Interviewer: The design is a nanobody against an HMA domain-containing protein from Bacillaceae.

Target: METGVFFVKNMSNQQDADKVLNTLLDVWGIGRAEVHLENHQAVFTYDKRMASYQDFQYALIDRGYHAEPVEK

Starting design: EVQLVESGGGLVKPGGSLRLSCAASGFTFSSFALAWFRQAPGKEREFVSAISRSGRTQYADSVKGRFTISRDNAKNSLYLQMNSLRAEDTAVYYCAAEGWTLDDGREPVPIEYWGQGTLVTVSS

How does it sit?

Designer: All structures and binding outcomes here are computed, with nothing measured. Numbering is sequential along each chain. Target Trp28 nestles among binder Ala33, Ala35, Phe37, Phe47, Ala50, Gln58, Ala96 and Glu98. The binder's CDR2 loop engages target Asp26 and Asp62, while CDR3 covers target Leu25 and Ile30.

Interviewer: What happens on changing binder alanine 96 to phenylalanine?

Designer: This CDR3 alanine rests against target Trp28. The candidate is inferior by the score. No reliable pose emerges, perhaps because the ring crowds the tryptophan.

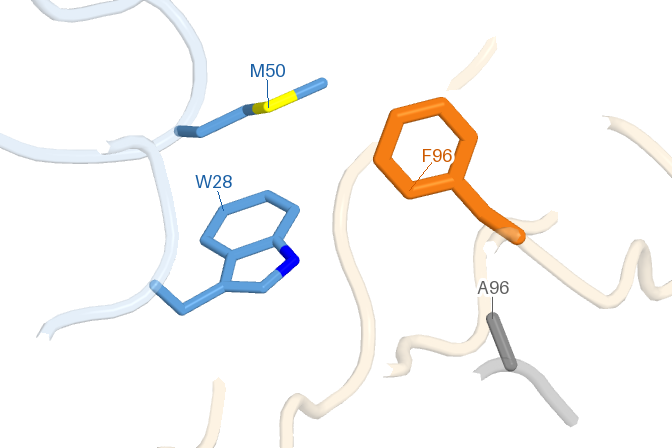
Alanine 96 to phenylalanine by target Trp28 and Met50, with the old side chain gray, the new orange and target residues blue. Only one of the repeated predictions is pictured each time, with dashes for its possible hydrogen bonds; the text counts only contacts that most of the models share.

Interviewer: And leucine 34 to methionine?

Designer: This CDR1 leucine only grazes target Trp28. The candidate is far superior by the score and becomes the parent, the design further edits build on. Methionine is equally peripheral, though binder Pro108 now reaches target Leu21. Better internal packing is possible, but the contacts explain little.

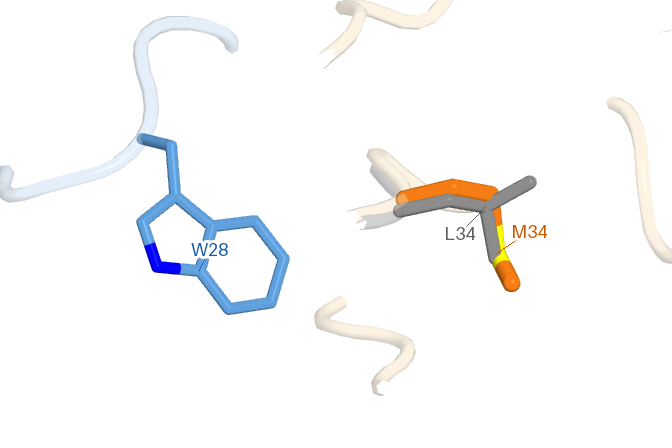
Leucine 34 to methionine, with target Trp28.

Interviewer: Tryptophan 100 to leucine?

Designer: In CDR3, this tryptophan covers target Leu25 and Ile30 and hydrogen-bonds to the former's backbone. The result is far inferior. Leucine touches target Leu25 and Asp26 but loses that bond and target Ile30, which contacts gained elsewhere apparently cannot offset.

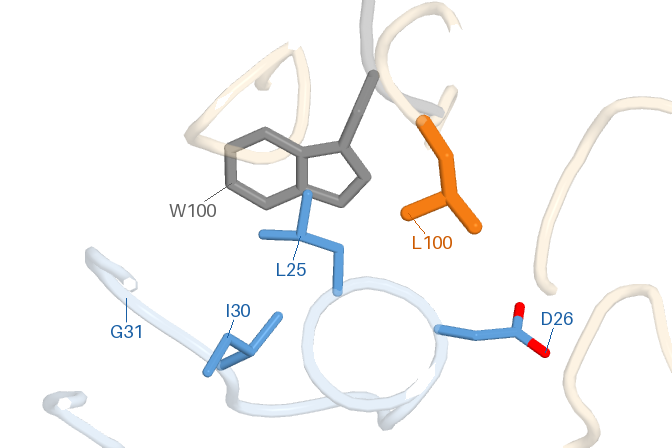
Tryptophan 100 to leucine, with target Leu25, Asp26 and Ile30.

Interviewer: Alanine 35 to methionine, with serine 52 to asparagine?

Designer: The CDR1 alanine touches target Trp28, and the CDR2 serine hydrogen-bonds to target Asp26. By the score, the pair is far inferior. Its placement is uncertain, and either larger side chain could be responsible.

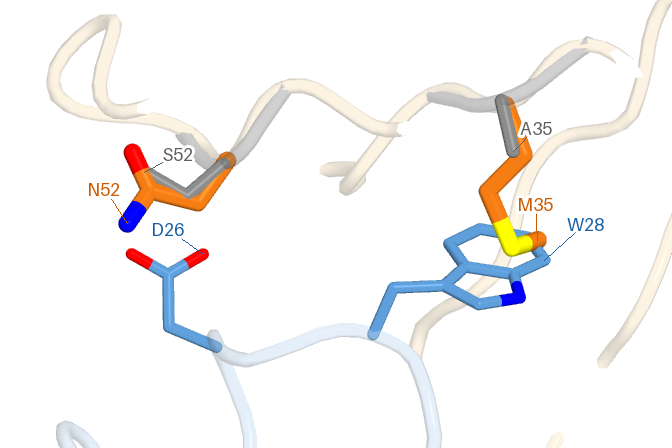
Alanine 35 to methionine and serine 52 to asparagine, overlaid on the parent's pose, with target Asp26 and Trp28.

Interviewer: What about methionine 34 to isoleucine?

Designer: The methionine just brushes target Trp28. This candidate is far inferior, with no dependable pose. Since methionine also beats leucine, an unbranched chain may fit the nanobody's interior better.

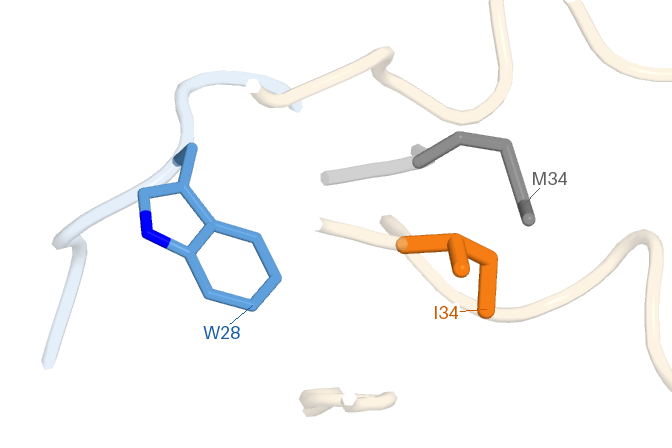
Methionine 34 to isoleucine, with target Trp28.

Interviewer: Tryptophan 100 to proline?

Designer: This removes the ring lying on target Leu25 and Ile30, and is far inferior by the score. The pose shifts, proline makes no lasting contact, and binder Arg53 loses hydrogen bonds to target Asn22 and Asp26. As with leucine, the broad aromatic surface is probably missed.

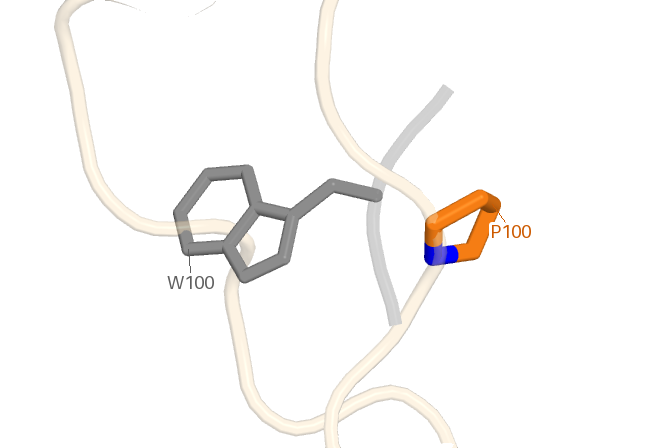
Tryptophan 100 to proline, with the parent overlaid on the new pose.

Interviewer: Alanine 50 to phenylalanine?

Designer: This CDR2 alanine borders target Trp28. The candidate comes out far inferior and cannot be placed reliably. The ring likely takes space the tryptophan needs.

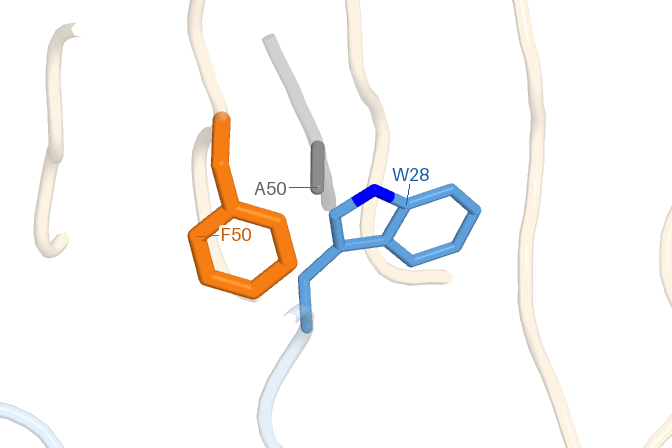
Alanine 50 to phenylalanine, with target Trp28.

Interviewer: How does glutamate 98 to tryptophan fare?

Designer: The CDR3 glutamate lies along target Trp28. Its replacement is far inferior by the score. The pose is unresolved, and a wide, rigid ring may obstruct the pocket.

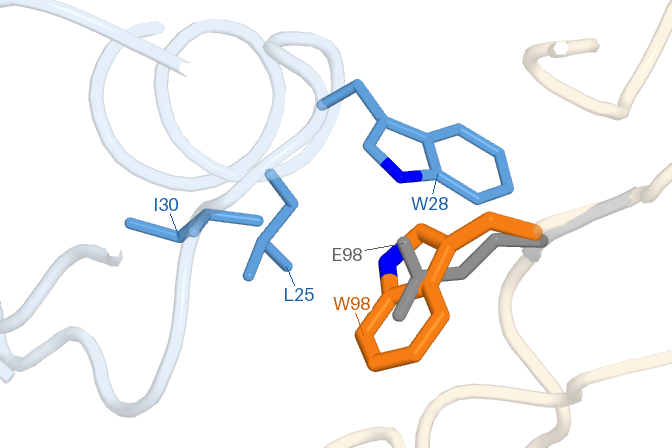
Glutamate 98 to tryptophan, overlaid on the parent's pose, with target Leu25, Trp28 and Ile30.

Interviewer: Alanine 50 to leucine?

Designer: Alanine's methyl group meets target Trp28. Leucine is far inferior, without a trustworthy pose. Taken with phenylalanine, this suggests that size is the obstacle, whether aromatic or aliphatic.

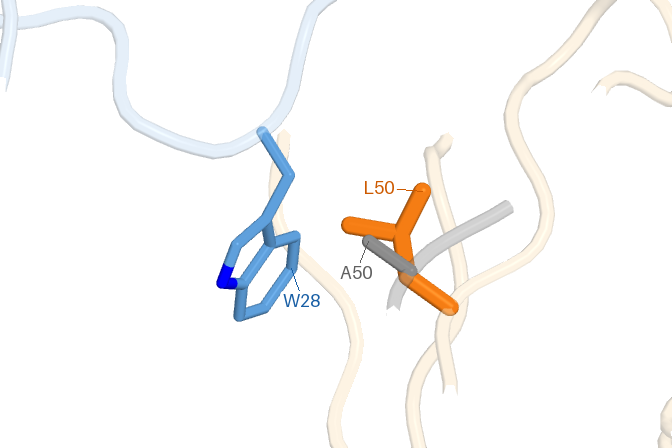
Alanine 50 to leucine, with target Trp28.

Interviewer: Glutamate 98 to aspartate?

Designer: That shortens the side chain flanking target Trp28 while keeping its charge. The candidate is far inferior, and its pose uncertain. Reach seems to matter here.

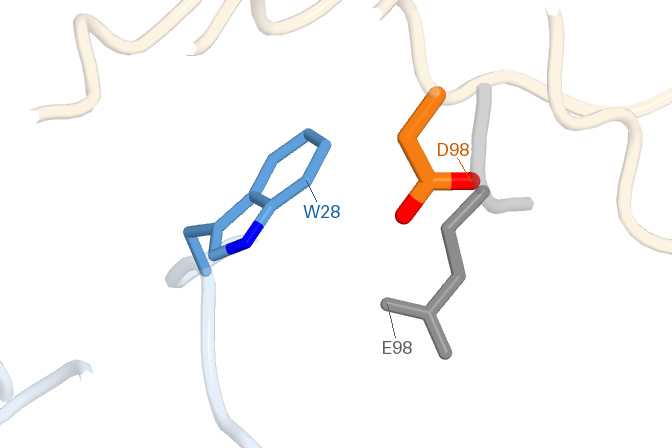
Glutamate 98 to aspartate, with target Trp28.

Interviewer: Alanine 96 to methionine, plus glutamate 98 to tryptophan?

Designer: Both original residues contact target Trp28. The combination is far inferior by the score, with no convincing placement. Crowding is plausible, but the tryptophan edit does similar harm alone, so methionine's share is unknown.

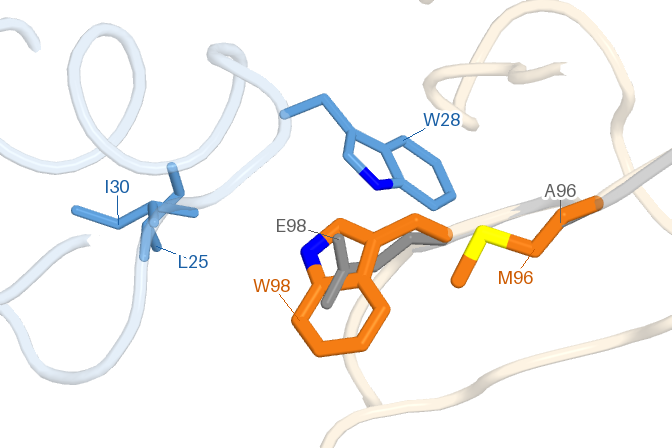
Alanine 96 to methionine and glutamate 98 to tryptophan, overlaid on the parent's pose, with target Leu25, Trp28 and Ile30.

Interviewer: Alanine 35 to phenylalanine?

Designer: This alanine lines the pocket for target Trp28. The edit proves far inferior and leaves the pose in doubt, probably by filling that pocket.

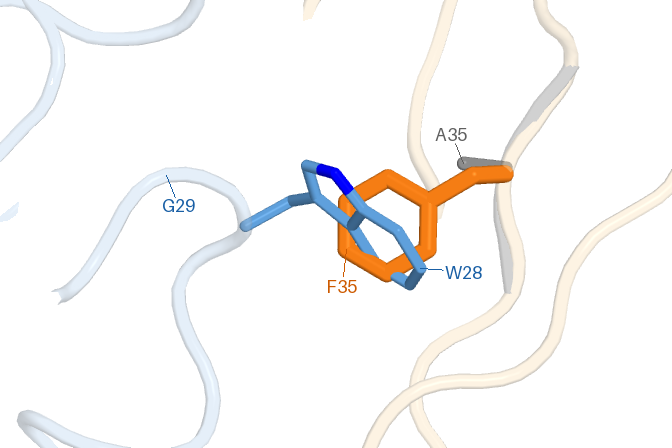
Alanine 35 to phenylalanine, overlaid on the parent's pose, with target Trp28 and Gly29.

Interviewer: And alanine 97 to methionine?

Designer: This CDR3 alanine hardly meets target Trp28. By the score, methionine is far inferior. It remains marginal to the interface, while binder Trp100 loses its hydrogen bond to target Leu25's backbone. The added bulk may disturb the loop.

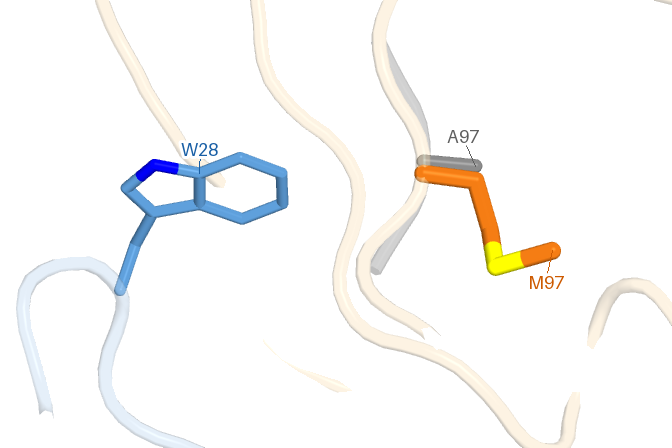
Alanine 97 to methionine, with target Trp28.

Interviewer: Alanine 97 to valine?

Designer: Starting from the same glancing contact with target Trp28, this candidate is also far inferior. Valine engages no further, binder Arg56 gains a hydrogen bond to target Tyr58's backbone, and binder Pro108 leaves target Leu21. Even modest bulk may displace CDR3.

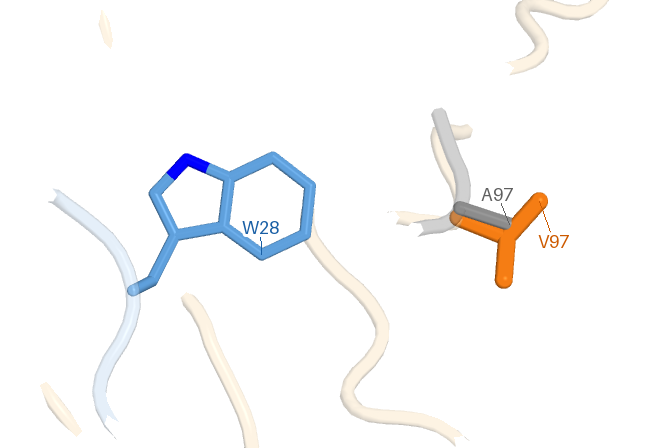
Alanine 97 to valine, with target Trp28.

Interviewer: Glutamate 107 to aspartate?

Designer: This CDR3 glutamate forms a salt bridge with target Arg32. Aspartate is far inferior by the score. It holds no stable contact, and binder Pro108 loses target Leu21. The shorter acid probably cannot span the gap.

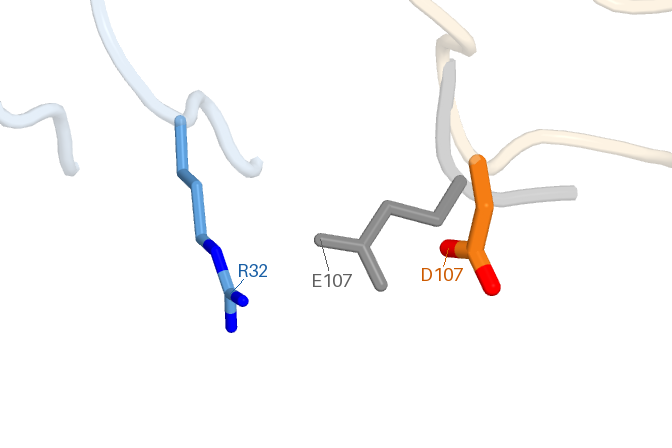
Glutamate 107 to aspartate, with target Arg32.

Interviewer: Alanine 35 to isoleucine, with arginine 53 to histidine?

Designer: The alanine touches target Trp28, while the CDR2 arginine hydrogen-bonds to target Asn22 and pairs with target Asp26. The candidate is far inferior and lacks a reliable pose. Pocket crowding, lost charge pairing or both could explain it.

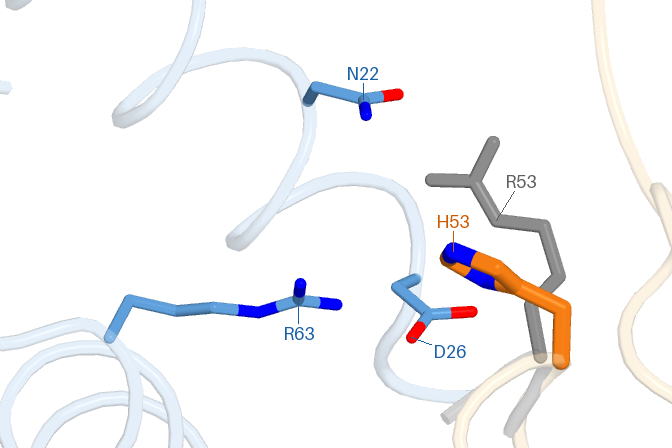
Arginine 53 to histidine, overlaid on the parent's pose, with target Asn22, Asp26 and Arg63.

Interviewer: Threonine 101 to isoleucine?

Designer: This CDR3 threonine has no consistent target contact. The candidate is superior by the score and becomes the parent, retaining binder Met34. Isoleucine has none either, so the contacts do not explain the gain.

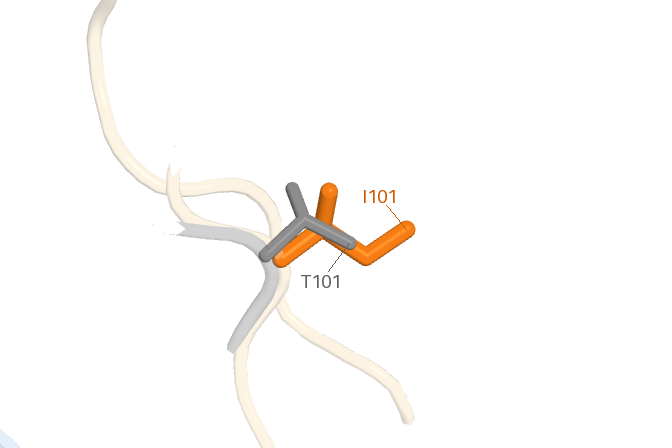
Threonine 101 to isoleucine in the binder.

Interviewer: Arginine 53 to serine, with arginine 56 to isoleucine?

Designer: These CDR2 arginines form salt bridges with target Asp26 and Asp62 respectively, and the second also leans on target Tyr58 and Ala59. The candidate is about level by the score, so the parent stays. Serine hydrogen-bonds to target Asp26 while binder Ser52 stops doing so, and isoleucine touches target Asp62. Those bridges appear replaceable, at least together.

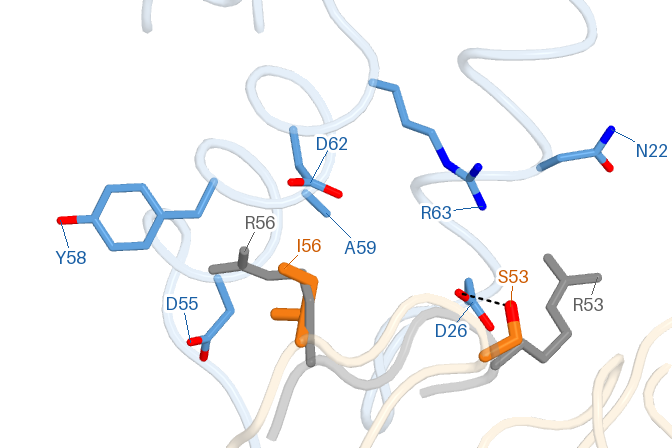
Arginine 53 to serine and arginine 56 to isoleucine, with target Asn22, Asp26, Tyr58, Ala59 and Asp62.

Interviewer: Glutamate 98 to arginine, with proline 110 to phenylalanine?

Designer: The glutamate flanks target Trp28, while the proline, also in CDR3, has no regular target partner. This pair is superior by the score and is kept. Arginine still touches target Trp28 and hydrogen-bonds to target Ile30's backbone, and phenylalanine covers target Leu25 and Ile30. Binder Leu102 reaches target Leu21, and binder Trp100 moves its hydrogen bond to target Asn22, though binder Ser52 and Arg53 lose hydrogen bonds. A long, flexible chain and wider hydrophobic coverage may both help, but neither edit can be credited alone.

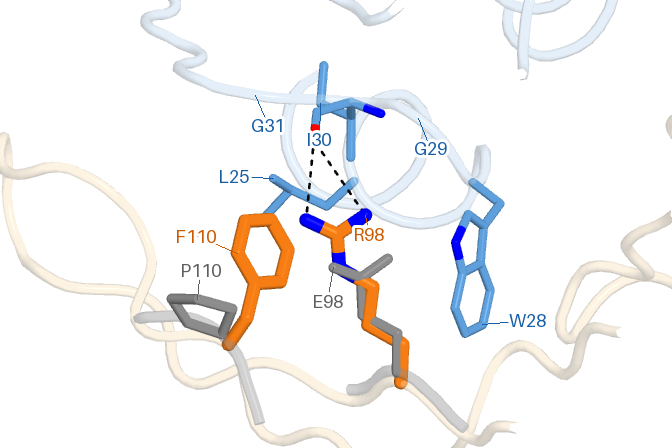
Glutamate 98 to arginine and proline 110 to phenylalanine, with target Leu25, Trp28 and Ile30.

Interviewer: Which design is best overall?

Designer: The one carrying Met34, Arg98, Ile101 and Phe110. It is far superior to the start by the score, with a confidently predicted interface.

Final design: EVQLVESGGGLVKPGGSLRLSCAASGFTFSSFAMAWFRQAPGKEREFVSAISRSGRTQYADSVKGRFTISRDNAKNSLYLQMNSLRAEDTAVYYCAARGWILDDGREPVFIEYWGQGTLVTVSS

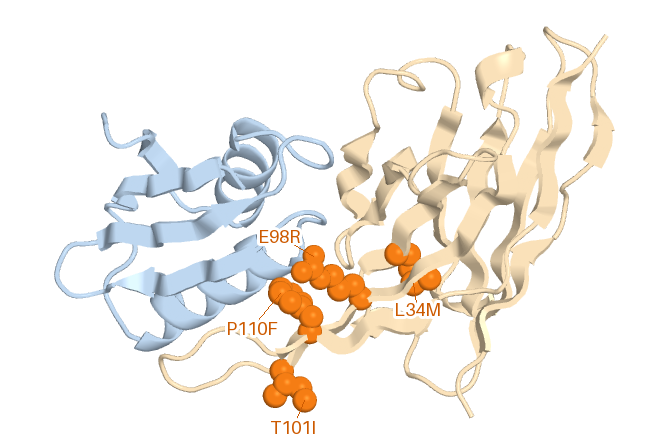
The final complex, with the target pale blue, the binder pale orange and side chains differing from the start as orange spheres.

Interviewer: What does this target want from a binder?

Designer: The predictions favor an open pocket for target Trp28, lined by small alanines at binder positions 35, 50 and 96. Binder Ala33, Gln58 and framework Phe37 and Phe47 complete it, though no candidate varies them. Binder position 98 appears to suit a long, flexible side chain of either charge.

Around the pocket, they favor binder Trp100 over target Leu25, Phe110 on the same hydrophobic patch when paired with Arg98, and Glu107 reaching target Arg32. Polar CDR2 residues meet target Asp26, with some apparent latitude. Binder Met34 and Ile101 are favored despite little or no direct contact.

The predictions argue against adding bulk at binder positions 35, 50, 96 or 97, branching at 34, shortening the acids at 98 or 107, placing tryptophan at 98, or giving it up at 100.